A site that sets aromatic and aliphatic side chains beside acidic, polar loops poses a double problem: a binder has to cover the greasy surface without stranding the charged groups around it. Such was the site on this SRPBCC domain-containing protein from a Bacteroidota bacterium. The structures and binding effects described here were model predictions, and experiments might disagree.

Target: MPTIEQTYEMNATPEEVFEALVNADIIQDWSNDEAKMGSEVGAAFSLWGGQMFGTNLEVVKNKKLVQEWCYDQWEKPSKVTFTIKTKGKKTIVDLLHEEVPEKSVNSISDGWDAYYLGAIKKMFEEKK

Starting nanobody: EVQLVESGGGLVQAGGSLRLSCVASGISIFGKEMAWYRQPPGNERDWVATIRPFSPDYADSVKGRFTVSRDNAKNTLYLQMNSLEPEDTATYYCWDARNKIWGQGTLVTVSS

In silico complex, binder last:
């Protein structure tokens, strides 16, 4: 099954980026829909009113978030890893999305930019 | 109040292409579940396509020929229809799943 790898440069601190991934109120701002999320290992999450859902598998505050992602149109869950690091004055987010359905890999890759990490990046750029 | 207004329908030859638009007002459609349906003459409305984050979905009869997309800046949903066949003749409707609101429809006629 395919793997998606993407990298985003964020005009924000690592703390702000981590909060945009785990704070439900901030998620609702950039996603434009209902979200449930937390920062605890084992916490269940729900995005876009329940279209995407899953659990947190590993959490290292401000550095790493690993999640199991479920979608009712997928035959099995996929695994998403966000790695947050600094490079000079910038914050870098590396995305690794494993076990992606092959027939959907291009639309999922585009969706990360259009609706998720790209939307977060745009949110931080528009705040200043 | 949510309103959906379709446009872009018309007469097209078989094998041709057409792009439908659905302009929304009263909500931002960014990230929302939106759909296209069509009603062939004398028939019921049939589902055509749904757009969601990550994984849009299509009826088997249109897979590979139709593409649903949206332009956030224009608050507009699109249906790109390629390789049109006479069986695609219908009135096409935009659907907002959350608010359960239809547009007024736009007629597409595909001649042989």
């Amino acid at each position: 099954m395919p793997t998606i790898e993407q990298t985003y440069e964020m005009n924000a601190t690592p703390e702000e980026v981590f909060e945009a991934l785990v704070n439900a109120d901030i998620i609702q701002d950039w996603s434009n829909d209902e979200a449930k999320m937390g920062s605890e290992v084992g916490a269940a999450f729900s995005l876009w009113g329940g279209q995407m859902f899953g659990t947190n598998l590993e959490v290292v505050k401000n550095k790493k978030l690993v999640q199991e992602w479920c979608y009712d149109q997928w035959e099995k869950p996929s695994k998403v890893t966000f790695t947050i690091k600094t490079k000079g004055k910038k914050t870098i987010v590396d995305l690794l999305h494993e076990e992606v359905p092959e027939k959907s890999v291009n639309s999922i890759s585009d969706g990360w930019d259009a609706y998720y990490l790209g939307a977060i990046k745009k949110m931080f750029e528009e705040k200043k | 109040e949510v309103q959906l207004v379709e446009s872009g329908g018309g007469l097209v030859q078989a094998g041709g292409s057409l792009r439908l638009s659905c302009v929304a007002s009263g909500i931002s459609i960014f990230g929302k579940e939106m759909a296209w349906y069509r009603q062939p003459p004398g028939n019921e409305r049939d589902w055509v396509a749904t757009i969601r984050p990550f994984s849009p979905d299509y009826a088997d009869s249109v897979k590979g020929r139709f593409t649903v997309s949206r332009d956030n800046a224009k608050n507009t949903l699109y249906l790109q229809m390629n390789s049109l066949e006479p069986e695609d003749t219908a009135t096409y409707y935009c659907w907002d799943a959350r608010n359960k609101i239809w547009g007024q429809g736009t007629l597409v006629t595909v001649s042989s």

Numbering runs sequentially along each chain, without an antibody scheme. Every change was made in the nanobody, on the best design so far, called the baseline.

## Design 1

Phe30Ile/Pro56Leu replaced a CDR1 ring lying against target Ser31, Ala114 and Tyr115, and a CDR2 proline that grazed target Ser107. The design was predicted to bind much more weakly. No reliable pose emerged, so the cause remained unclear.

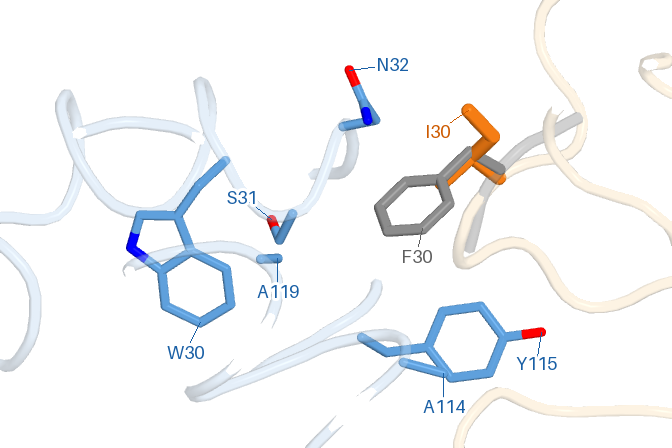
Phe30Ile near target Ser31, Ala114 and Tyr115, with the old side chain gray, the new one orange and target residues blue. Dashes in these pictures mark polar contacts in a single prediction; the description keeps to bonds found in a majority of the models.

## Design 2

Phe30Arg/Lys32Tyr altered the same ring and a CDR1 lysine that hydrogen-bonded to the backbone of target Asn32 and paired with Asp33. A large drop in affinity was expected. The model could not place the nanobody confidently; losing both ring packing and an ion pair was a plausible cause.

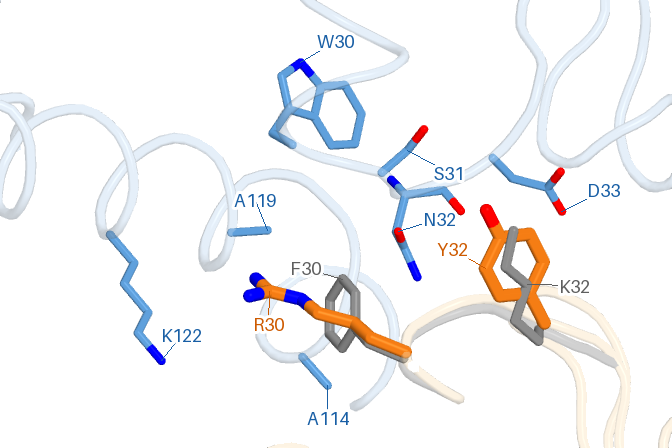
Phe30Arg/Lys32Tyr laid onto the baseline pose, near target Ser31, Asn32 and Asp33.

## Design 3

Ser28Arg/Ser55Lys changed serines in CDR1 and CDR2 whose backbones hydrogen-bonded to target Asn32 and Tyr71, respectively. This was predicted to weaken binding greatly. The pose was uncertain, though long cations may have fitted poorly there.

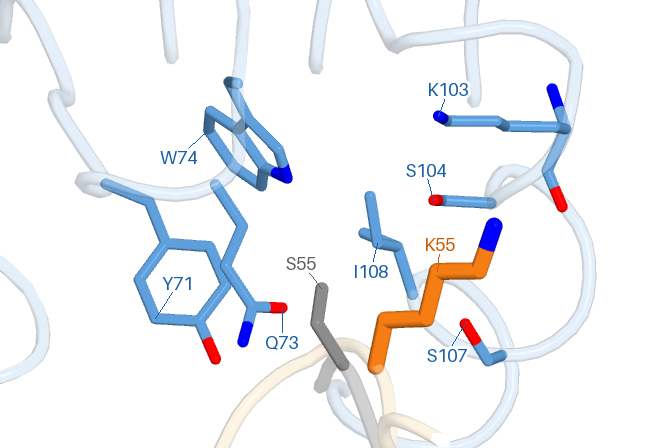
Ser55Lys laid onto the baseline pose, near target Tyr71, Trp74 and Ile108.

## Design 4

In CDR2, Ile51Leu/Pro53Asp replaced an isoleucine that brushed target Tyr115 and a proline resting against Trp48 and Tyr115. A far weaker binder was expected, with no dependable pose. Burying a carboxylate against aromatic rings would probably have been costly.

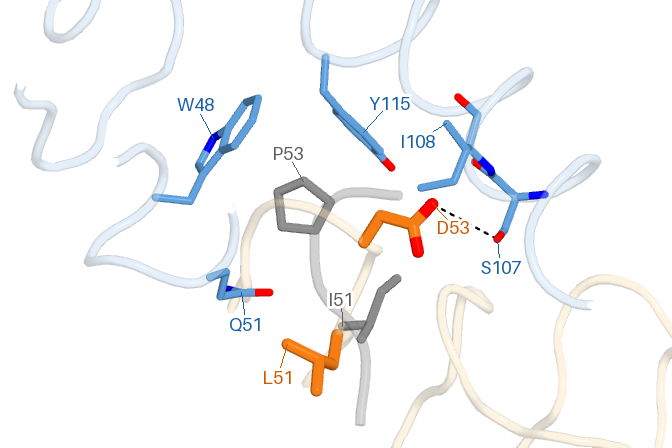
Ile51Leu/Pro53Asp near target Trp48, Gln51 and Tyr115.

## Design 5

Lys32Ser/Phe54Asp removed the partner of target Asp33 and a CDR2 ring nestled among target Met52, Trp69, Ile108, Gly111, Trp112 and Tyr116. The changes were expected to reduce affinity sharply. No convincing complex formed; aspartate seemed ill suited to so hydrophobic a pocket, though the lost lysine could also have mattered.

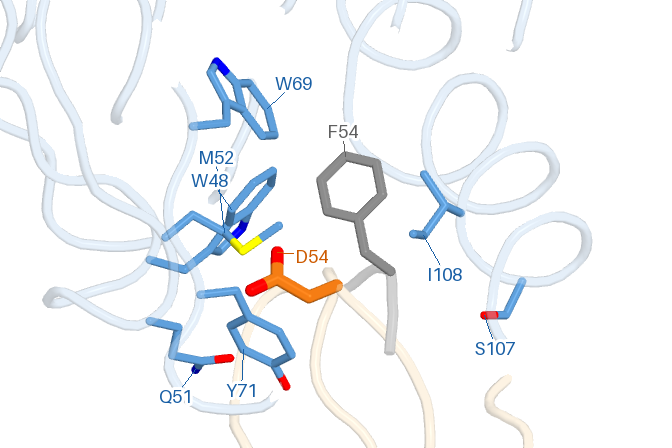
Phe54Asp laid onto the baseline pose, near target Met52, Trp69 and Ile108.

## Design 6

Arg52Tyr/Pro53Thr changed a CDR2 arginine lying along target Gln51 and the proline against Trp48 and Tyr115. Much weaker binding was predicted. With the pose unresolved, contacts offered no explanation.

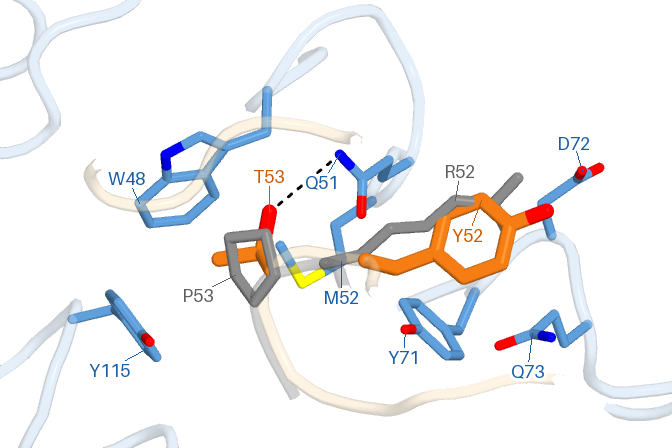
Arg52Tyr/Pro53Thr near target Trp48, Gln51 and Tyr115.

## Design 7

Ser55Gly/Arg98Lys altered the serine against target Tyr71 and a CDR3 arginine salt-bridged to target Asp33. The pair was predicted to weaken binding. Gly55 only skimmed target Gln51 and Tyr71, Lys98 hardly reached Asp33 and Glu34, and binder Phe54 lost its backbone hydrogen bond to target Ser107. Positive charge alone apparently could not replace arginine's reach and geometry.

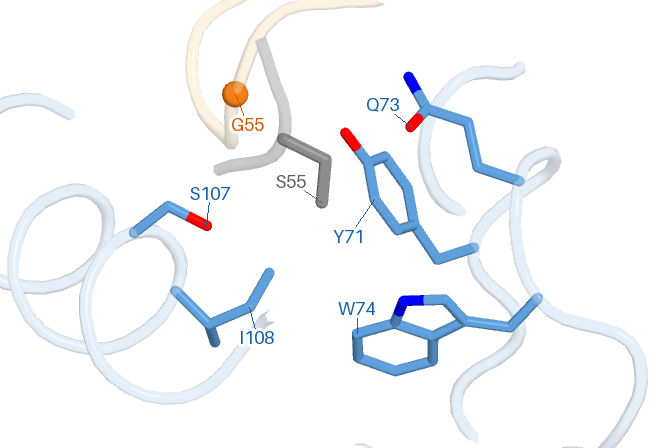
Ser55Gly near target Tyr71, Trp74 and Ser107.

## Design 8

Phe30Leu/Gly31Ser/Arg98Glu changed the ring on target Tyr115, a CDR1 glycine loosely adjoining target Trp48 and Tyr115, and the arginine paired with Asp33. The design was expected to be a much weaker binder. It had no trustworthy pose, perhaps partly because glutamate would repel the acidic loop.

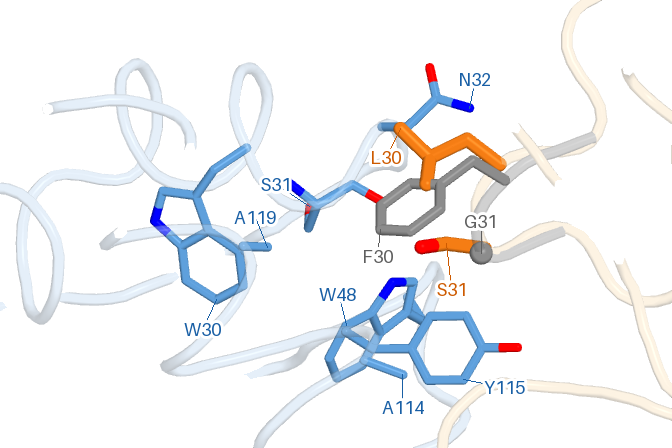
Phe30Leu/Gly31Ser laid onto the baseline pose, near target Asn32, Trp48 and Tyr115.

## Design 9

Ile51Asn/Ser55Gln/Asp57His replaced CDR2 residues that brushed target Tyr115, lay against Tyr71 and hydrogen-bonded to Gln73, respectively. Together they were expected to reduce affinity greatly. The placement was too uncertain to reveal why.

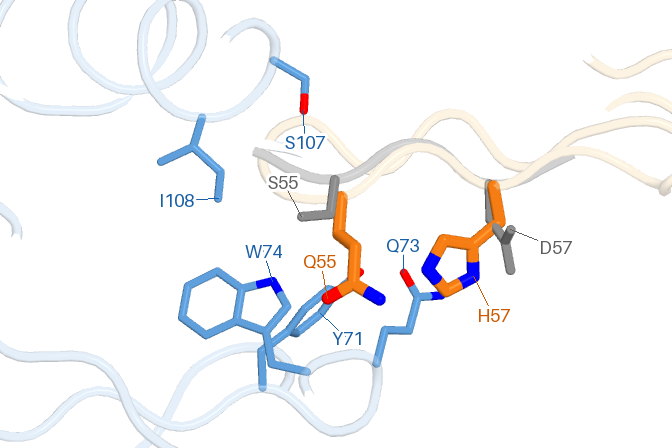
Ser55Gln/Asp57His laid onto the baseline pose, near target Tyr71, Gln73 and Trp74.

## Design 10

Lys32Leu/Arg98Thr removed both cations that paired with target Asp33. The nanobody was predicted to bind far more weakly. No firm pose was found, and leaving that carboxylate without a partner was a likely reason.

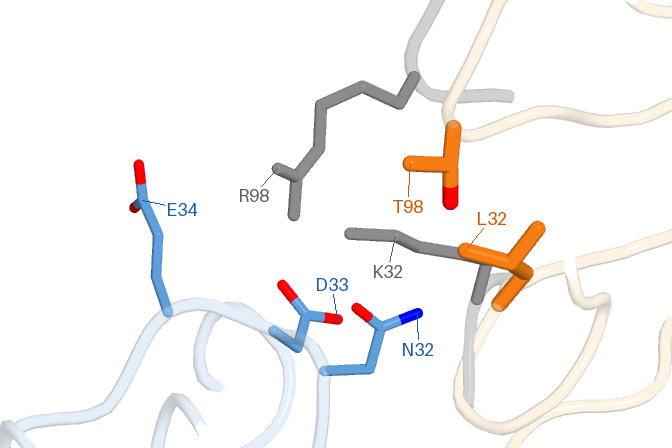
Lys32Leu/Arg98Thr near target Asn32, Asp33 and Glu34.

## Design 11

Gly31Ala/Glu33Gln/Ile51Tyr changed residues in only glancing contact: the glycine near target Trp48, a CDR1 glutamate near Gln51 and the isoleucine near Tyr115. The prediction was for much weaker binding, without a settled pose. Those light contacts did not explain so large a loss.

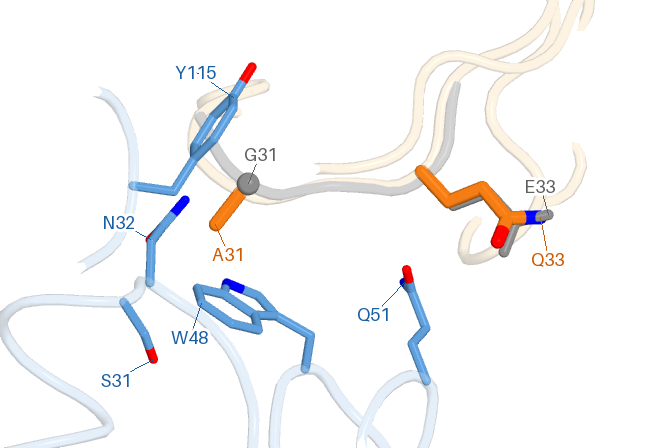
Gly31Ala/Glu33Gln laid onto the baseline pose, near target Trp48, Gln51 and Tyr115.

## Design 12

Phe30Leu/Pro53Val/Ser55Phe replaced the ring on target Ser31, Ala114 and Tyr115, the proline on Trp48 and Tyr115, and the serine on Tyr71. The combination was expected to reduce affinity. Val53 gained a backbone hydrogen bond to target Gln51, and Phe55 reached Tyr71, Trp74, Ser104 and Ile108. Leu30, however, held only target Tyr115, and the backbone bonds from binder residues 28 and 30 to target Asn32 vanished, as did some Phe54 contacts. These losses may have outweighed the gains.

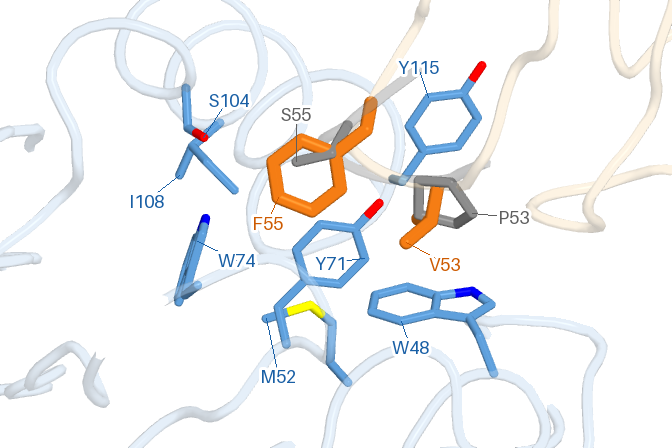
Pro53Val/Ser55Phe near target Trp48, Tyr71, Trp74 and Ile108.

## Design 13

Ser28Asp/Arg98Asn changed the serine bonded to target Asn32 and the arginine paired with Asp33. A weaker binder was expected. The pose was doubtful, but adding negative charge and removing positive charge near an acidic loop probably hurt.

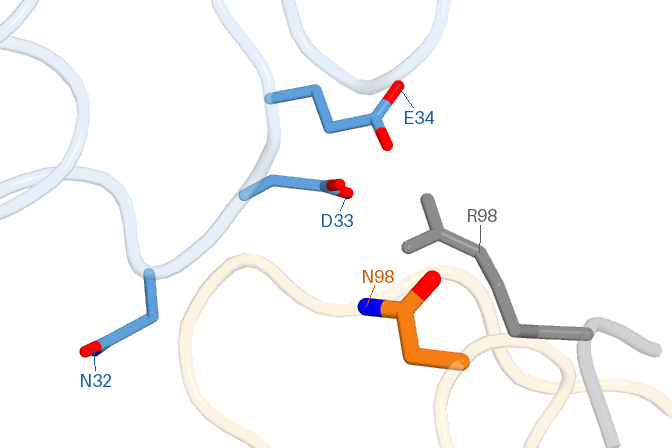
Arg98Asn near target Asn32, Asp33 and Glu34.

## Design 14

Glu33Tyr/Ser55Val replaced the glutamate grazing target Gln51 and the serine against Tyr71. These changes were predicted to weaken binding severely. No credible pose was available to show which was responsible.

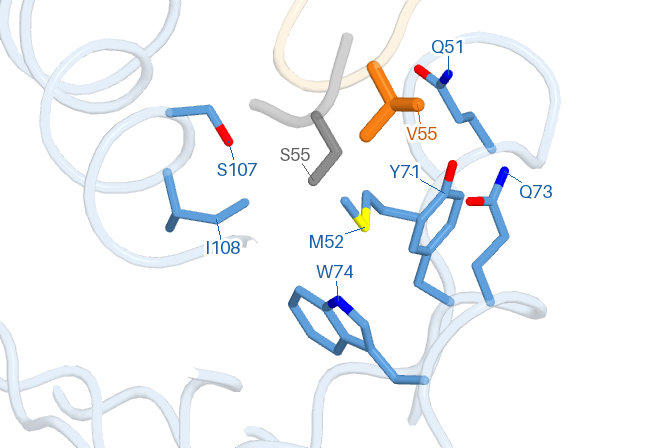
Ser55Val near target Tyr71, Trp74 and Ile108.

## Design 15

Pro53Leu/Asp57Asn altered the proline on target Trp48 and Tyr115 and the aspartate hydrogen-bonded to Gln73. The design was predicted to bind more weakly. Its pose was ambiguous, leaving the reason open.

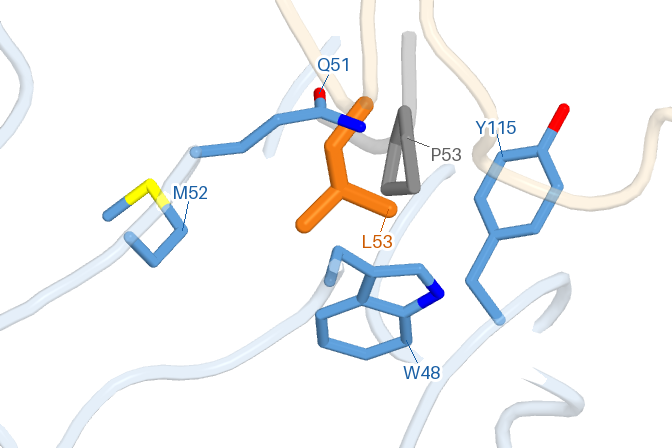
Pro53Leu near target Trp48, Gln51 and Tyr115.

## Design 16

Lys32Leu/Arg52Thr/Phe54Met replaced the lysine at target Asp33, the arginine along Gln51 and the ring in the Met52 pocket. Affinity was expected to fall steeply. No secure pose emerged; flexible methionine may have filled the pocket poorly, but two cations were lost as well.

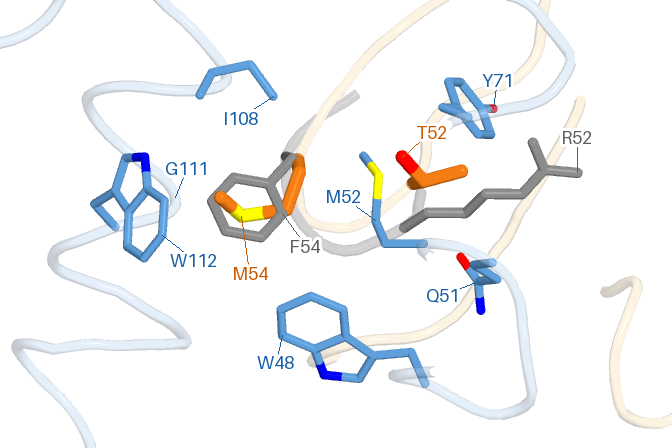
Arg52Thr/Phe54Met near target Gln51, Met52, Ile108 and Trp112.

## Design 17

Pro53Val/Ser55Phe changed the proline on target Trp48 and Tyr115 and the serine on Tyr71. The pair was predicted to strengthen binding and became the baseline.

Val53 kept both aromatic contacts and added packing and a backbone hydrogen bond to target Gln51, plausibly helped by the amide hydrogen that proline lacks. Phe55 spread across target Tyr71, Trp74, Ser104, Ser107 and Ile108, probably burying surface that serine could not cover. Binder Asn72 gained a hydrogen bond to target Tyr115, while Phe54 left target Tyr116. Design 12 differed only by Phe30Leu, so that change accounted for its poorer prediction.

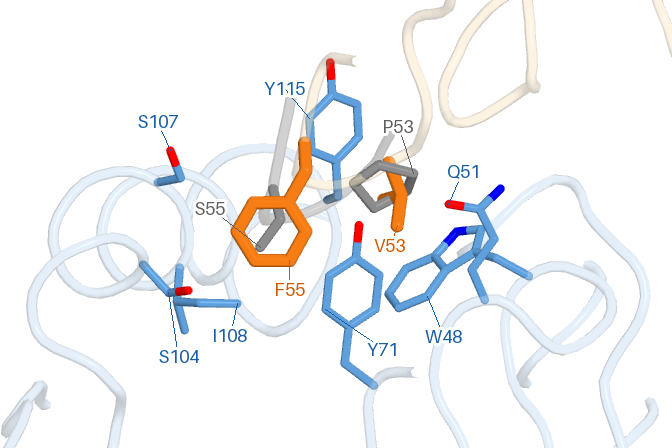
Pro53Val/Ser55Phe near target Trp48, Gln51, Tyr71 and Ile108.

## Design 18

Gly31Val/Phe54Tyr/Pro56Glu changed the glycine loosely adjoining target Trp48, Gln51 and Tyr115, the pocket ring now against Trp48, Met52, Trp69, Ile108 and Gly111, and a proline with no stable contact. This design was predicted to bind much more tightly and became the new baseline.

Val31 packed against target Asn32, Trp48 and Tyr115, its backbone hydrogen-bonding to Gln51. Tyr54 stayed in the pocket, trading target Trp69 for Tyr115, while Glu56 found no lasting partner. Binder Arg52 gained a hydrogen bond to target Tyr71, although those to target Asn32 from binder residues 28 and 30, and to Tyr115 from Asn72, were lost. Valine filling a gap was an attractive explanation, but no change was tested alone.

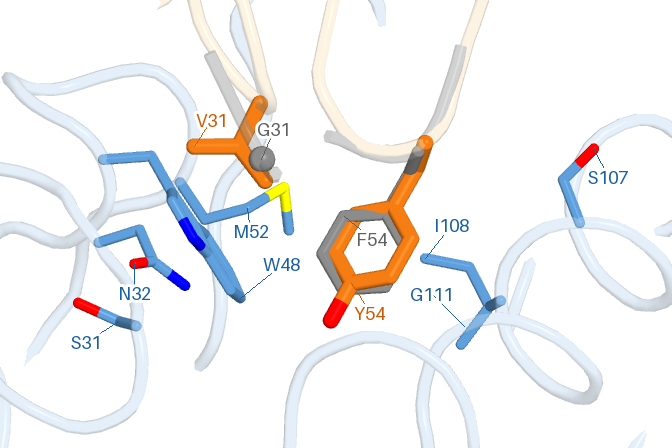
Gly31Val/Phe54Tyr near target Asn32, Trp48, Met52 and Ile108.

## Design 19

Phe30His/Arg98Leu replaced the ring on target Asn32 and Tyr115 and the arginine now bridging both Asp33 and Glu34. A much weaker binder was expected. His30 kept the same neighbors, whereas Leu98 scarcely met either acid. The lost arginine bridges seemed the likelier cause, even though binder Lys32 regained its own to target Asp33.

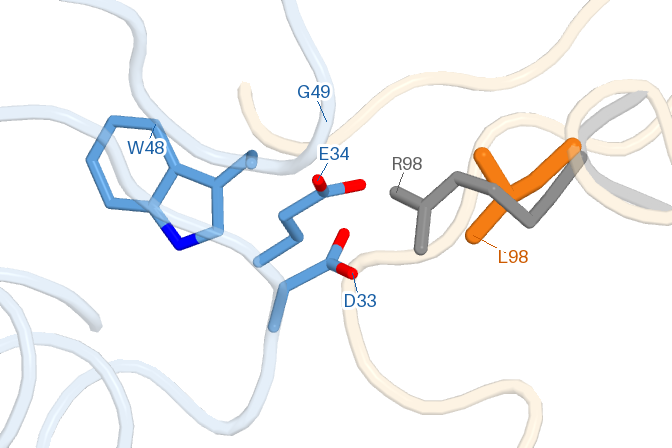
Arg98Leu near target Asp33 and Glu34.

## What the target wanted

Design 18 was the best overall, carrying Gly31Val/Pro53Val/Phe54Tyr/Ser55Phe/Pro56Glu. It was predicted to bind much more tightly than the starting nanobody, with a moderately confident interface.

Final nanobody: EVQLVESGGGLVQAGGSLRLSCVASGISIFVKEMAWYRQPPGNERDWVATIRVYFEDYADSVKGRFTVSRDNAKNTLYLQMNSLEPEDTATYYCWDARNKIWGQGTLVTVSS

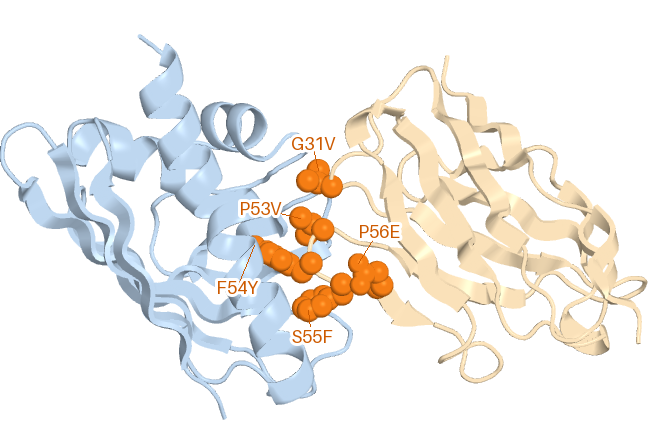
The final complex, with the target pale blue, the nanobody pale orange and the changed side chains as orange spheres.

The predictions favored a hydrophobic core on the binder: valines at 31 and 53 against target Trp48 and Tyr115, both with backbone bonds to Gln51; an aromatic ring at 54 in the Met52 and Ile108 pocket; and phenylalanine at 55 across Tyr71 and Ile108. At 30, beside target Tyr115, phenylalanine outperformed leucine.

Around that core, they favored keeping binder Lys32 and Arg98 at the acidic Asp33 and Glu34 loop, Arg52 by target Tyr71 and Asp72, and Asp57 at target Gln73. They disfavored designs that put charge into the core, stripped cations from the rim or gave up the ring at 54, although those changes always came with others, leaving each position's share uncertain.